# Substitutions in an antibody Fv against a DUF4258 domain protein

The starting design was an antibody Fv, with a heavy chain (HC) and a light chain (LC), modelled against a DUF4258 domain-containing protein from unclassified Candidatus Saccharibacteria. Every structure and binding effect described here was computed, not measured.

Target: MKIVFSDHAAAQLKNRPRIKREMVLAAINAPDAATASYRNRTLYRKQFDGETLEVVTTTEDDKIIVVTEYFLEQT

Starting design: VH: EVKLVESGGDLVKPGGSLKLSCAASGFTFSDYRMSWVRQTPDKRLEWVATISGSGSTTYYPDSVKGRFTISRDNAKNTLYLQMSSLKSEDTAMYYCARELGEGDDAFAYWGQGTTVTVSS VL: DIELTQSPSSLTVTAGEKVTMSCKSSQSLNGSYNALYPLTWYQQKPGQPPKLLIYWTDKRHSGVPDRFTGSGSGRDFTLTISSVQAEDLAVYYCQNILGDALTFGAGTKLELK

A model of the two together, with the target as the first chain:
Amino acid sequence: MKIVFSDHAAAQLKNRPRIKREMVLAAINAPDAATASYRNRTLYRKQFDGETLEVVTTTEDDKIIVVTEYFLEQT
Amino acid sequence: EVKLVESGGDLVKPGGSLKLSCAASGFTFSDYRMSWVRQTPDKRLEWVATISGSGSTTYYPDSVKGRFTISRDNAKNTLYLQMSSLKSEDTAMYYCARELGEGDDAFAYWGQGTTVTVSS
Amino acid sequence: DIELTQSPSSLTVTAGEKVTMSCKSSQSLNGSYNALYPLTWYQQKPGQPPKLLIYWTDKRHSGVPDRFTGSGSGRDFTLTISSVQAEDLAVYYCQNILGDALTFGAGTKLELK
């Protein structure tokens, strides 16, 4: 299944050097957790150096579309 | 140049049916989700339906679910809205809209609209 | 139901003035994604369809003048026009994804003296 980035998600990678494209792909391909959300979204979570990356995706037309990505705030 | 042209708006009686069309040009039609958004006489905007680029997935709000069917013919670059069991609250200007890019959920391109009036 | 509340409903200003308008979500959202994401602003001039101005809170669409600025977070979002021009006469709508629906605010009407 192809992984493509929304215009927003691609721009976020440029503006957030702590988040690498390979980390986003790793979270999708080998998540620590995956949760269904509204509008056919899936939230993938993966730990990197004690921080949790969350990647918001949707699946449509045999593609995984990366909607956005960010590190979760610490509690 | 992205161009969207709606047609098929008419005056219909409650309980009636109507099929709207939207002719698309200036982009690879099958690459994009397409949507219908309506503007009621009080100028409020309401999302009505969305269809995936291939046509395999459709989305509706509860207000029209079961009464409206969005479809597309990618060979003809045409989007459709089949409306049935029409009610007076369905009276609106109906716009055809395309998202900015896949997954952005922002309507970057709109047609001129076609008017549907539901009245006894 | 999830609603977006825009304020004021209308305002009248002189060309060159700074204008700020508000869009507020009516509902507390659960989860990190639902509470923090993005607001879209549209401009609709008389007799025209809506036009995309801002997406994802603060990103200007291609061709939108620098005088338009979007900002906000959580439930509270603003559109600012730094120096209003005559051609900015319009109704401005916000839009968000709240639950499974694309939801629009009722609009803010901008009038010029």

Numbering runs sequentially along each chain, and residues without an HC or LC label belong to the target. CDR-H2 hydrogen-bonded to Glu60 and Asp61, while HC Arg33 formed a salt bridge with Glu60. In CDR-H3, HC Glu102 paired with Lys63, and HC Asp105 with Arg39 and Arg41. LC Tyr33 lay against Tyr38 and Val56, and LC Trp56 against His8, Val67 and Thr68.

## HC Ser52Ala/Glu102Ile/Gly103Lys and LC Asp100Glu

These substitutions left predicted affinity about the same and were not kept. HC Lys103 gained a salt bridge with Glu60 but sat near the like-charged Arg39, and LC Glu100 added packing on Tyr38. HC Ala52 lost the hydrogen bond to Asp61, and HC Ile102 gave up Lys63 and Ile65. Gains and losses may have cancelled.

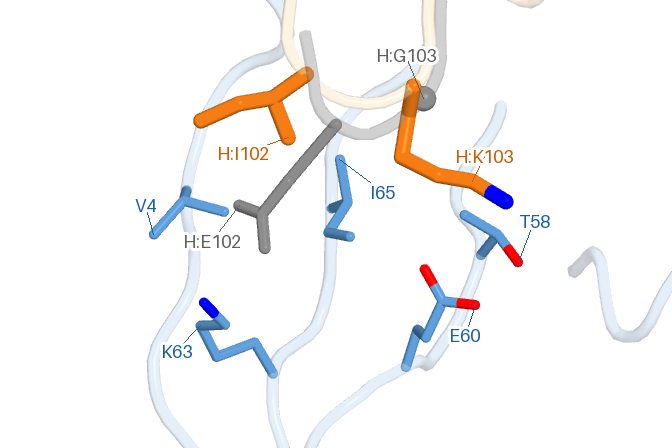
HC Gly103Lys/Glu102Ile near Thr58, Glu60, Lys63 and Ile65, with old side chains gray, new ones orange and target residues blue. The close-ups each come from a single predicted structure, whose polar contacts are dashed; the discussion ignores those that don't recur across predictions.

## HC Glu102Leu and LC Leu39Ile

The modelled interface improved, making this the best design so far. HC Leu102 gave up the Lys63 salt bridge but still packed on Ile65, a natural partner for a nonpolar side chain. LC residue 39 had no steady target contact before or after, though an indirect effect remained possible.

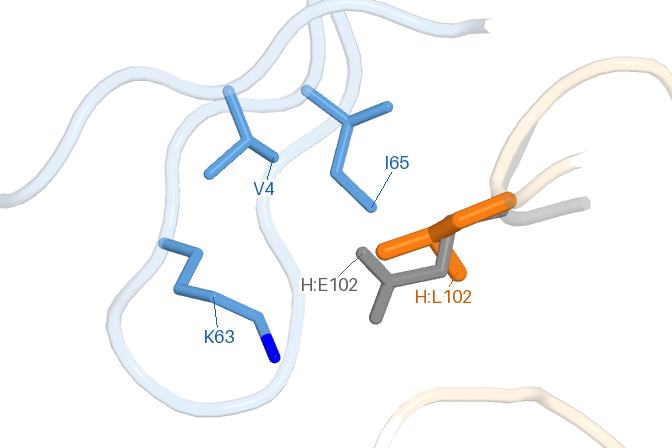
HC Glu102Leu beside Val4, Lys63 and Ile65.

## HC Leu102Glu and LC Gly99Glu

This pair came out behind in the prediction and was dropped. HC Glu102 recovered its salt bridge, while LC Glu99 in CDR-L3 only grazed Tyr38. Elsewhere, HC Asp105 lost Arg39 and HC Asp104 lost its hydrogen bond to Ser6, which may have outweighed the restored charge pair.

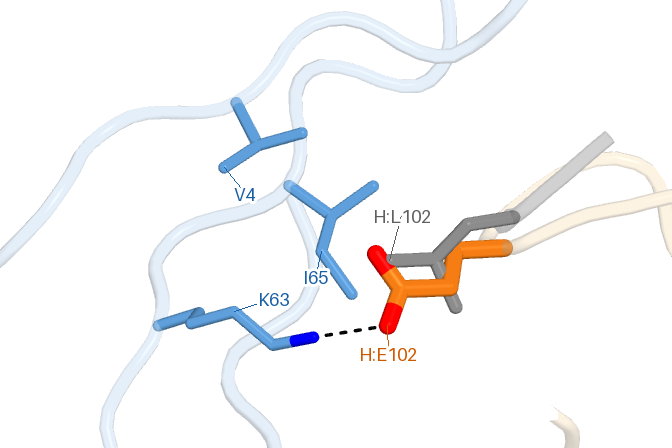
HC Leu102Glu with Val4, Lys63 and Ile65.

## HC Arg33Asn and LC Tyr37Trp

Predicted affinity held roughly level, and neither substitution was carried forward. In CDR-H1, HC Asn33 traded the Glu60 salt bridge for a hydrogen bond and removed a positive charge near Arg39, plausibly an even exchange. LC residue 37 remained without steady contact.

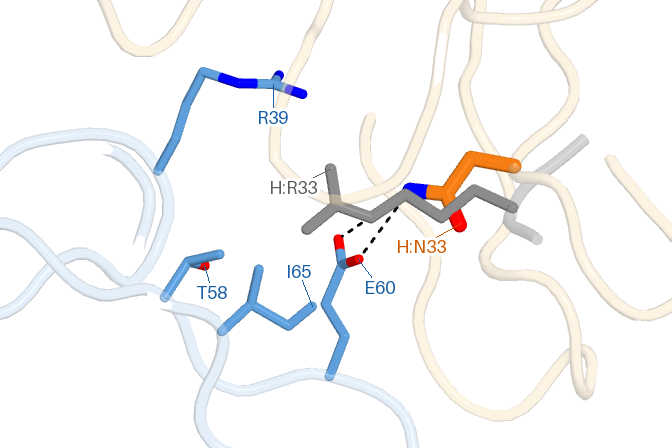
HC Arg33Asn near Arg39, Thr58, Glu60 and Ile65.

## HC Ser54Gly and LC Leu36Asp

The result was a predicted gain, and both substitutions were kept. In CDR-L1, LC Leu36 had packed on Tyr70. The aspartate instead hydrogen-bonded to His8, Gln12 and Thr68 and formed a salt bridge with Arg16. This patch of hydrogen-bond donors and positive charge suits a carboxylate, a likely source of the gain, although the substitution was not tested alone. HC Gly54 held Asp61 through its backbone only.

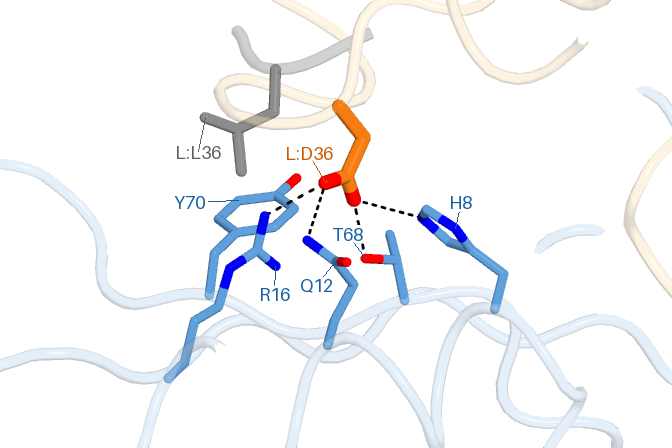
LC Leu36Asp among His8, Gln12, Arg16, Thr68 and Tyr70.

## HC Leu102Glu/Asp105Tyr and LC Ser32Asn/Gly99Glu

Predicted affinity was higher, and this became the best design so far. HC Tyr105 replaced the salt bridges to Arg39 and Arg41 with a hydrogen bond to Arg41 and packing on Val67, serving both polar and nonpolar neighbours. HC Glu102 regained Lys63, despite lying near Glu60. LC Glu99 packed on Tyr38 and bonded to it through the backbone, while LC Asn32 lost a backbone bond to Tyr70. HC Thr58 and HC Tyr59 gained hydrogen bonds to Arg39, Asn40 and Glu60.

The same glutamate pair had fared worse by itself, so its effect apparently depended on the accompanying changes.

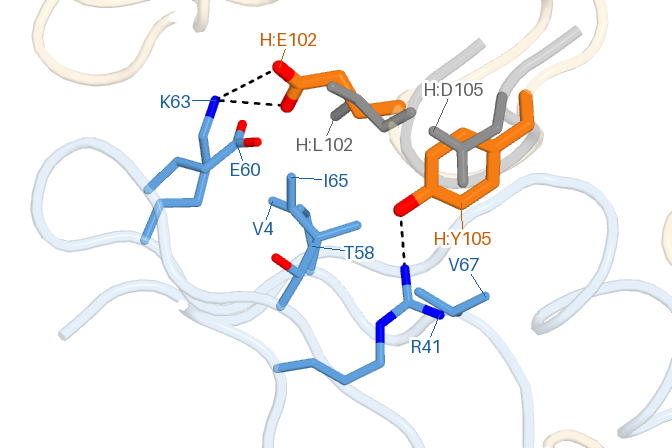
HC Leu102Glu/Asp105Tyr with Arg41, Glu60, Lys63, Ile65 and Val67.

## HC Asp31His/Thr57Ala

A large predicted loss followed, and the pair was discarded. Both positions only brushed the target before and after, HC residue 31 at Lys63 and HC residue 57 around Glu60 and Asp61. HC Tyr59 stopped packing on Glu60, but the contacts did not explain so large a drop.

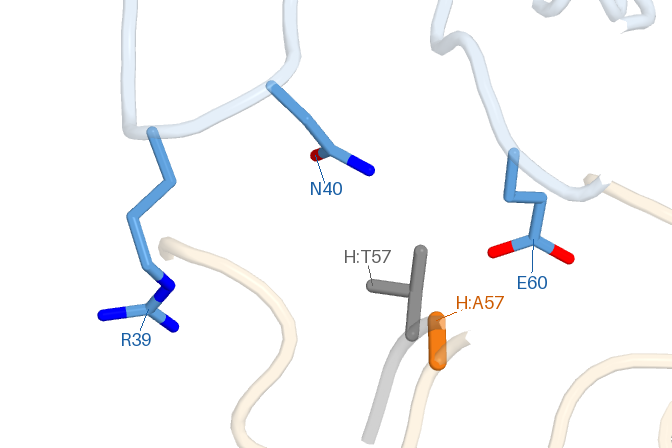
HC Thr57Ala near Arg39, Asn40 and Glu60.

## HC Ser52Thr and LC Asp36Ile

The modelled interface deteriorated sharply, so neither was retained. HC Thr52 kept the serine's contacts, although neighbouring CDR-H2 hydrogen bonds disappeared. LC Ile36 lost Gln12, Thr68 and Arg16 and found no steady replacement, consistent with that patch preferring a polar partner.

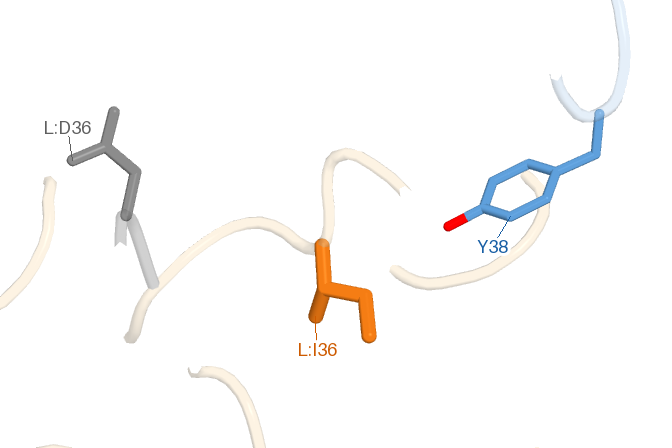
LC Asp36Ile and Tyr38, with the old binder laid onto the new pose.

## HC Arg33Lys/Gly54Lys/Asp104Ser and LC Asn34Ala

This design fell far behind in the prediction and was set aside. The original residues had engaged Glu60, Asp61, the Ser6 to His8 stretch and Tyr70, respectively. The new complex could not be modelled with confidence, so no single substitution could be blamed.

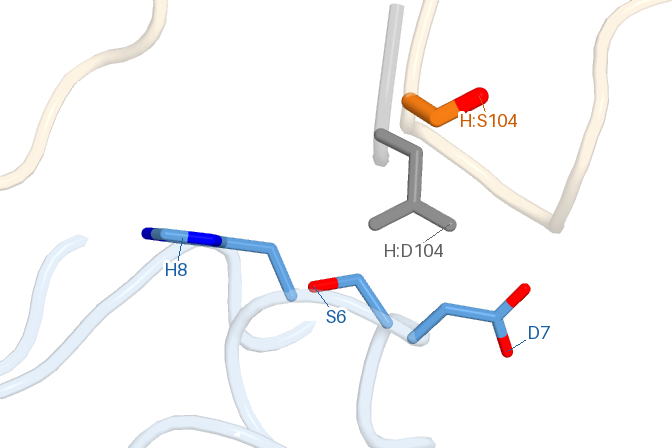
HC Asp104Ser with Ser6, Asp7 and His8.

## HC Gly55Ala/Ser56Ile

Predicted affinity was lower, and the best design so far stood. HC Ser56 had hydrogen-bonded to Asp61 through both side chain and backbone, whereas isoleucine merely packed there. HC residue 55 stayed at the fringe. Replacing a hydroxyl with hydrocarbon beside a carboxylate was the likely cost.

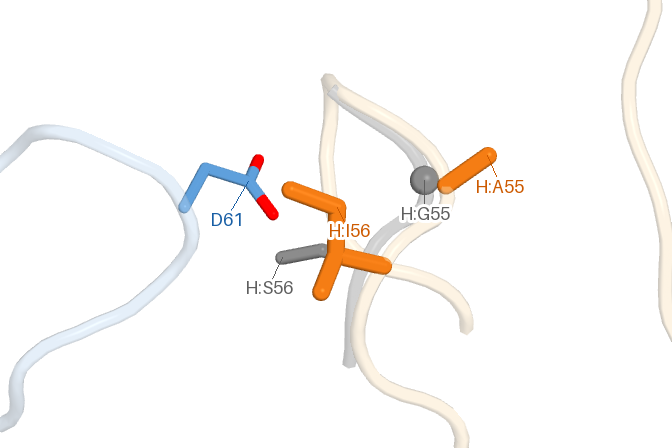
HC Gly55Ala/Ser56Ile beside Asp61.

## HC Ser56Val and LC Tyr33Leu

These substitutions brought a predicted loss and were not adopted. Like isoleucine, HC Val56 exchanged hydrogen bonds to Asp61 for packing. LC Tyr33 had bonded to Arg41 and covered Val56 and Val67, but leucine touched Glu73 instead. Either change could have contributed.

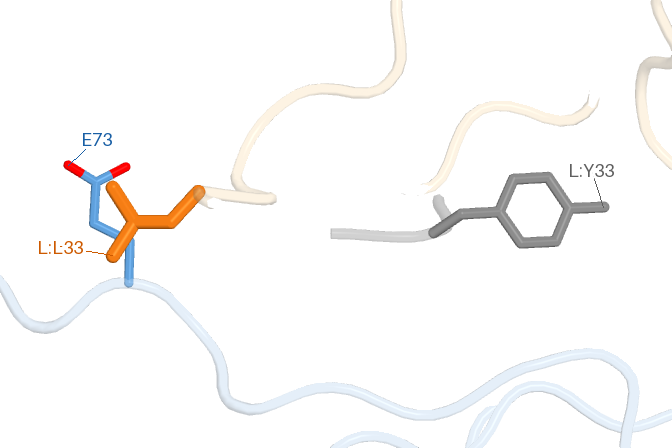
LC Tyr33Leu and Glu73, with the old binder laid onto the new pose.

## HC Gly53Ser/Ser56Thr/Glu102Phe and LC Tyr55Trp

Predicted affinity dropped steeply, and the set was discarded. HC Ser53 added hydrogen bonds to Asp61 and Lys63, while HC Thr56 kept only part of the serine's hold on Asp61. HC Phe102 traded Lys63 for packing on Val4, and the framework residue LC Trp55 reached Asp7 as well as His8. HC Thr58 lost Arg39 and HC Tyr59 lost Asn40, suggesting that the added bulk disturbed the fit.

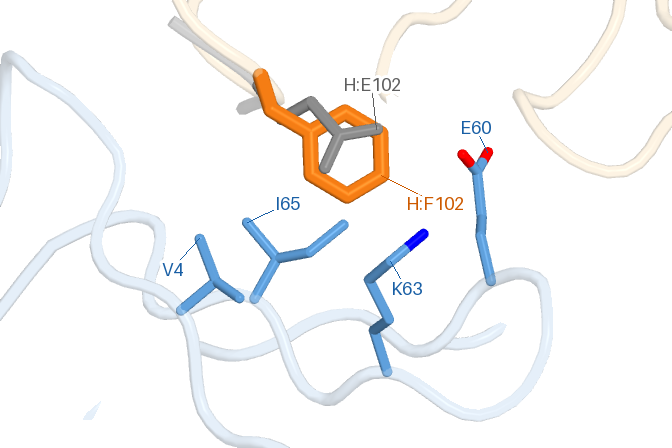
HC Glu102Phe among Val4, Glu60, Lys63 and Ile65.

## HC Asp104Trp and LC Asp36Glu

This pair came out far behind in the prediction and was not kept. HC Asp104 had packed on Ser6 and Asp7 and bonded to the backbone of Asp7 and His8, whereas tryptophan made no steady contact. LC Glu36 retained Arg16 and Thr68 and swapped Gln12 for His8. The tryptophan therefore seemed the likelier cause, since a carboxylate suits the exposed backbone amides at the start of a helix.

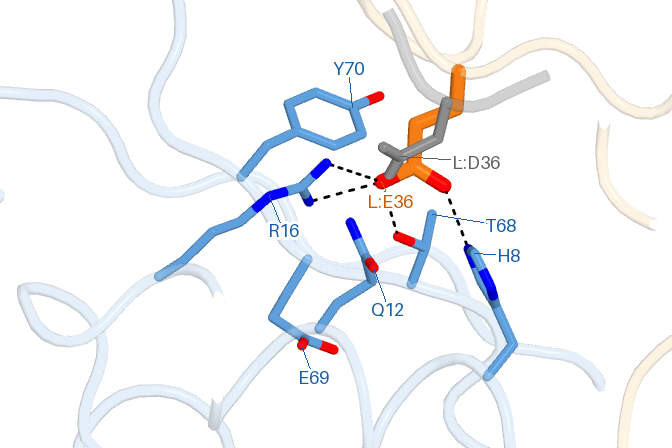
LC Asp36Glu with His8, Gln12, Arg16 and Thr68.

## HC Ser52His/Gly103Tyr

The predicted loss was large, and the design was dropped. HC Ser52 had fitted against Glu60 and Asp61, and HC Gly103 had skirted Ser6, Ile65 and Val67. No reliable binding geometry emerged for the variant. Rings may have crowded these sites, but that remained conjecture.

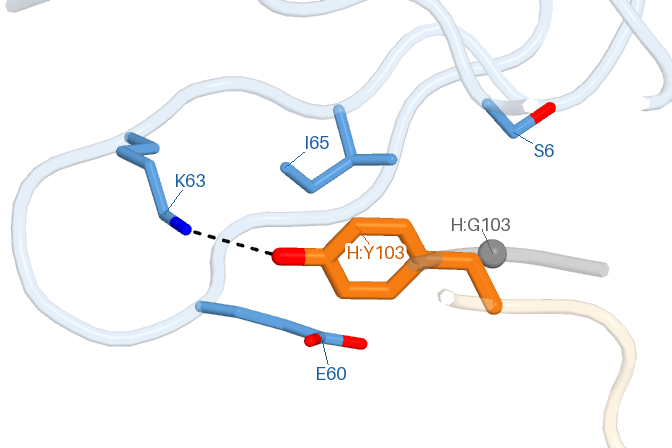
HC Gly103Tyr near Ser6, Glu60, Lys63 and Ile65.

## HC Glu102Asp/Tyr105Ile

The modelled interface deteriorated greatly, and neither substitution was kept. HC Asp102 preserved the glutamate's contacts. HC Ile105 lost the Arg41 hydrogen bond and the Val67 packing, and neighbouring CDR-H2 contacts also fell away. This pointed to the tyrosine's reach and hydroxyl, without isolating them.

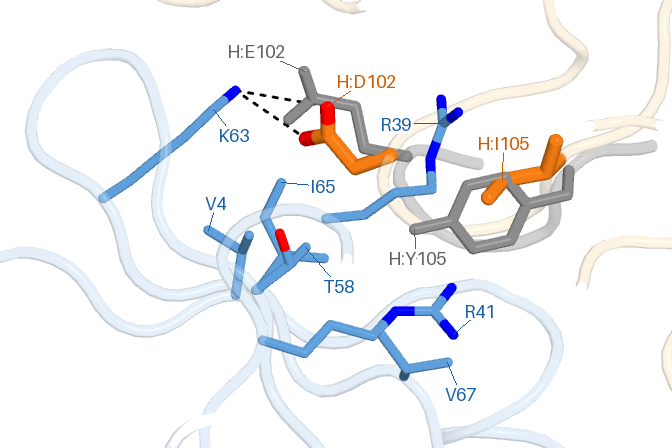
HC Glu102Asp/Tyr105Ile with Arg39, Arg41, Lys63, Ile65 and Val67.

## The final design and what the target wants

The best design overall carried HC Ser54Gly/Asp105Tyr and LC Ser32Asn/Leu36Asp/Leu39Ile/Gly99Glu, with HC residue 102 back at glutamate. Its interface was confidently modelled, and its predicted affinity was far higher than at the start.

Final design: VH: EVKLVESGGDLVKPGGSLKLSCAASGFTFSDYRMSWVRQTPDKRLEWVATISGGGSTTYYPDSVKGRFTISRDNAKNTLYLQMSSLKSEDTAMYYCARELGEGDYAFAYWGQGTTVTVSS VL: DIELTQSPSSLTVTAGEKVTMSCKSSQSLNGNYNADYPITWYQQKPGQPPKLLIYWTDKRHSGVPDRFTGSGSGRDFTLTISSVQAEDLAVYYCQNILEDALTFGAGTKLELK

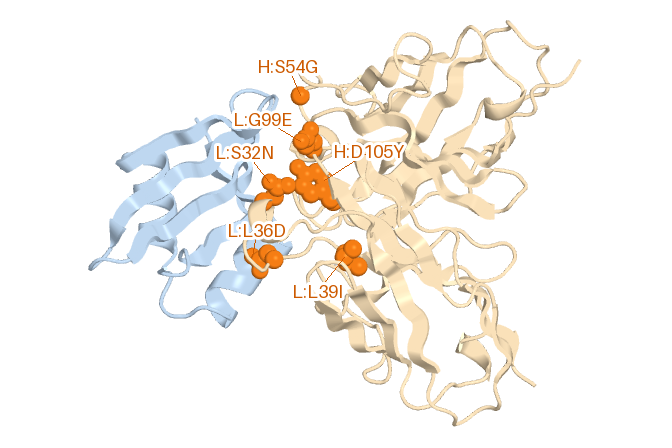
The final complex, with the target pale blue, the binder pale orange and side chains that differ from the start as orange spheres.

The predictions favor a carboxylate at LC 36 facing Gln12, Arg16 and Thr68, and aspartate at HC 104 against the backbone of Asp7 and His8. They favor tyrosines at HC 105 and LC 33, each bonding to Arg41 while covering Val67. Around Glu60 and Asp61 they favor a compact CDR-H2, with serines at HC 52 and 56 and glycines between them. HC 102 accepted leucine or glutamate against Ile65, depending on context.

Designs fared worse in the predictions with hydrocarbon side chains at HC 56, isoleucine at LC 36, aliphatic replacements for either tyrosine, or bulky rings at HC 52 and HC 102 to 104. Because substitutions always came in groups, these preferences remain inferences.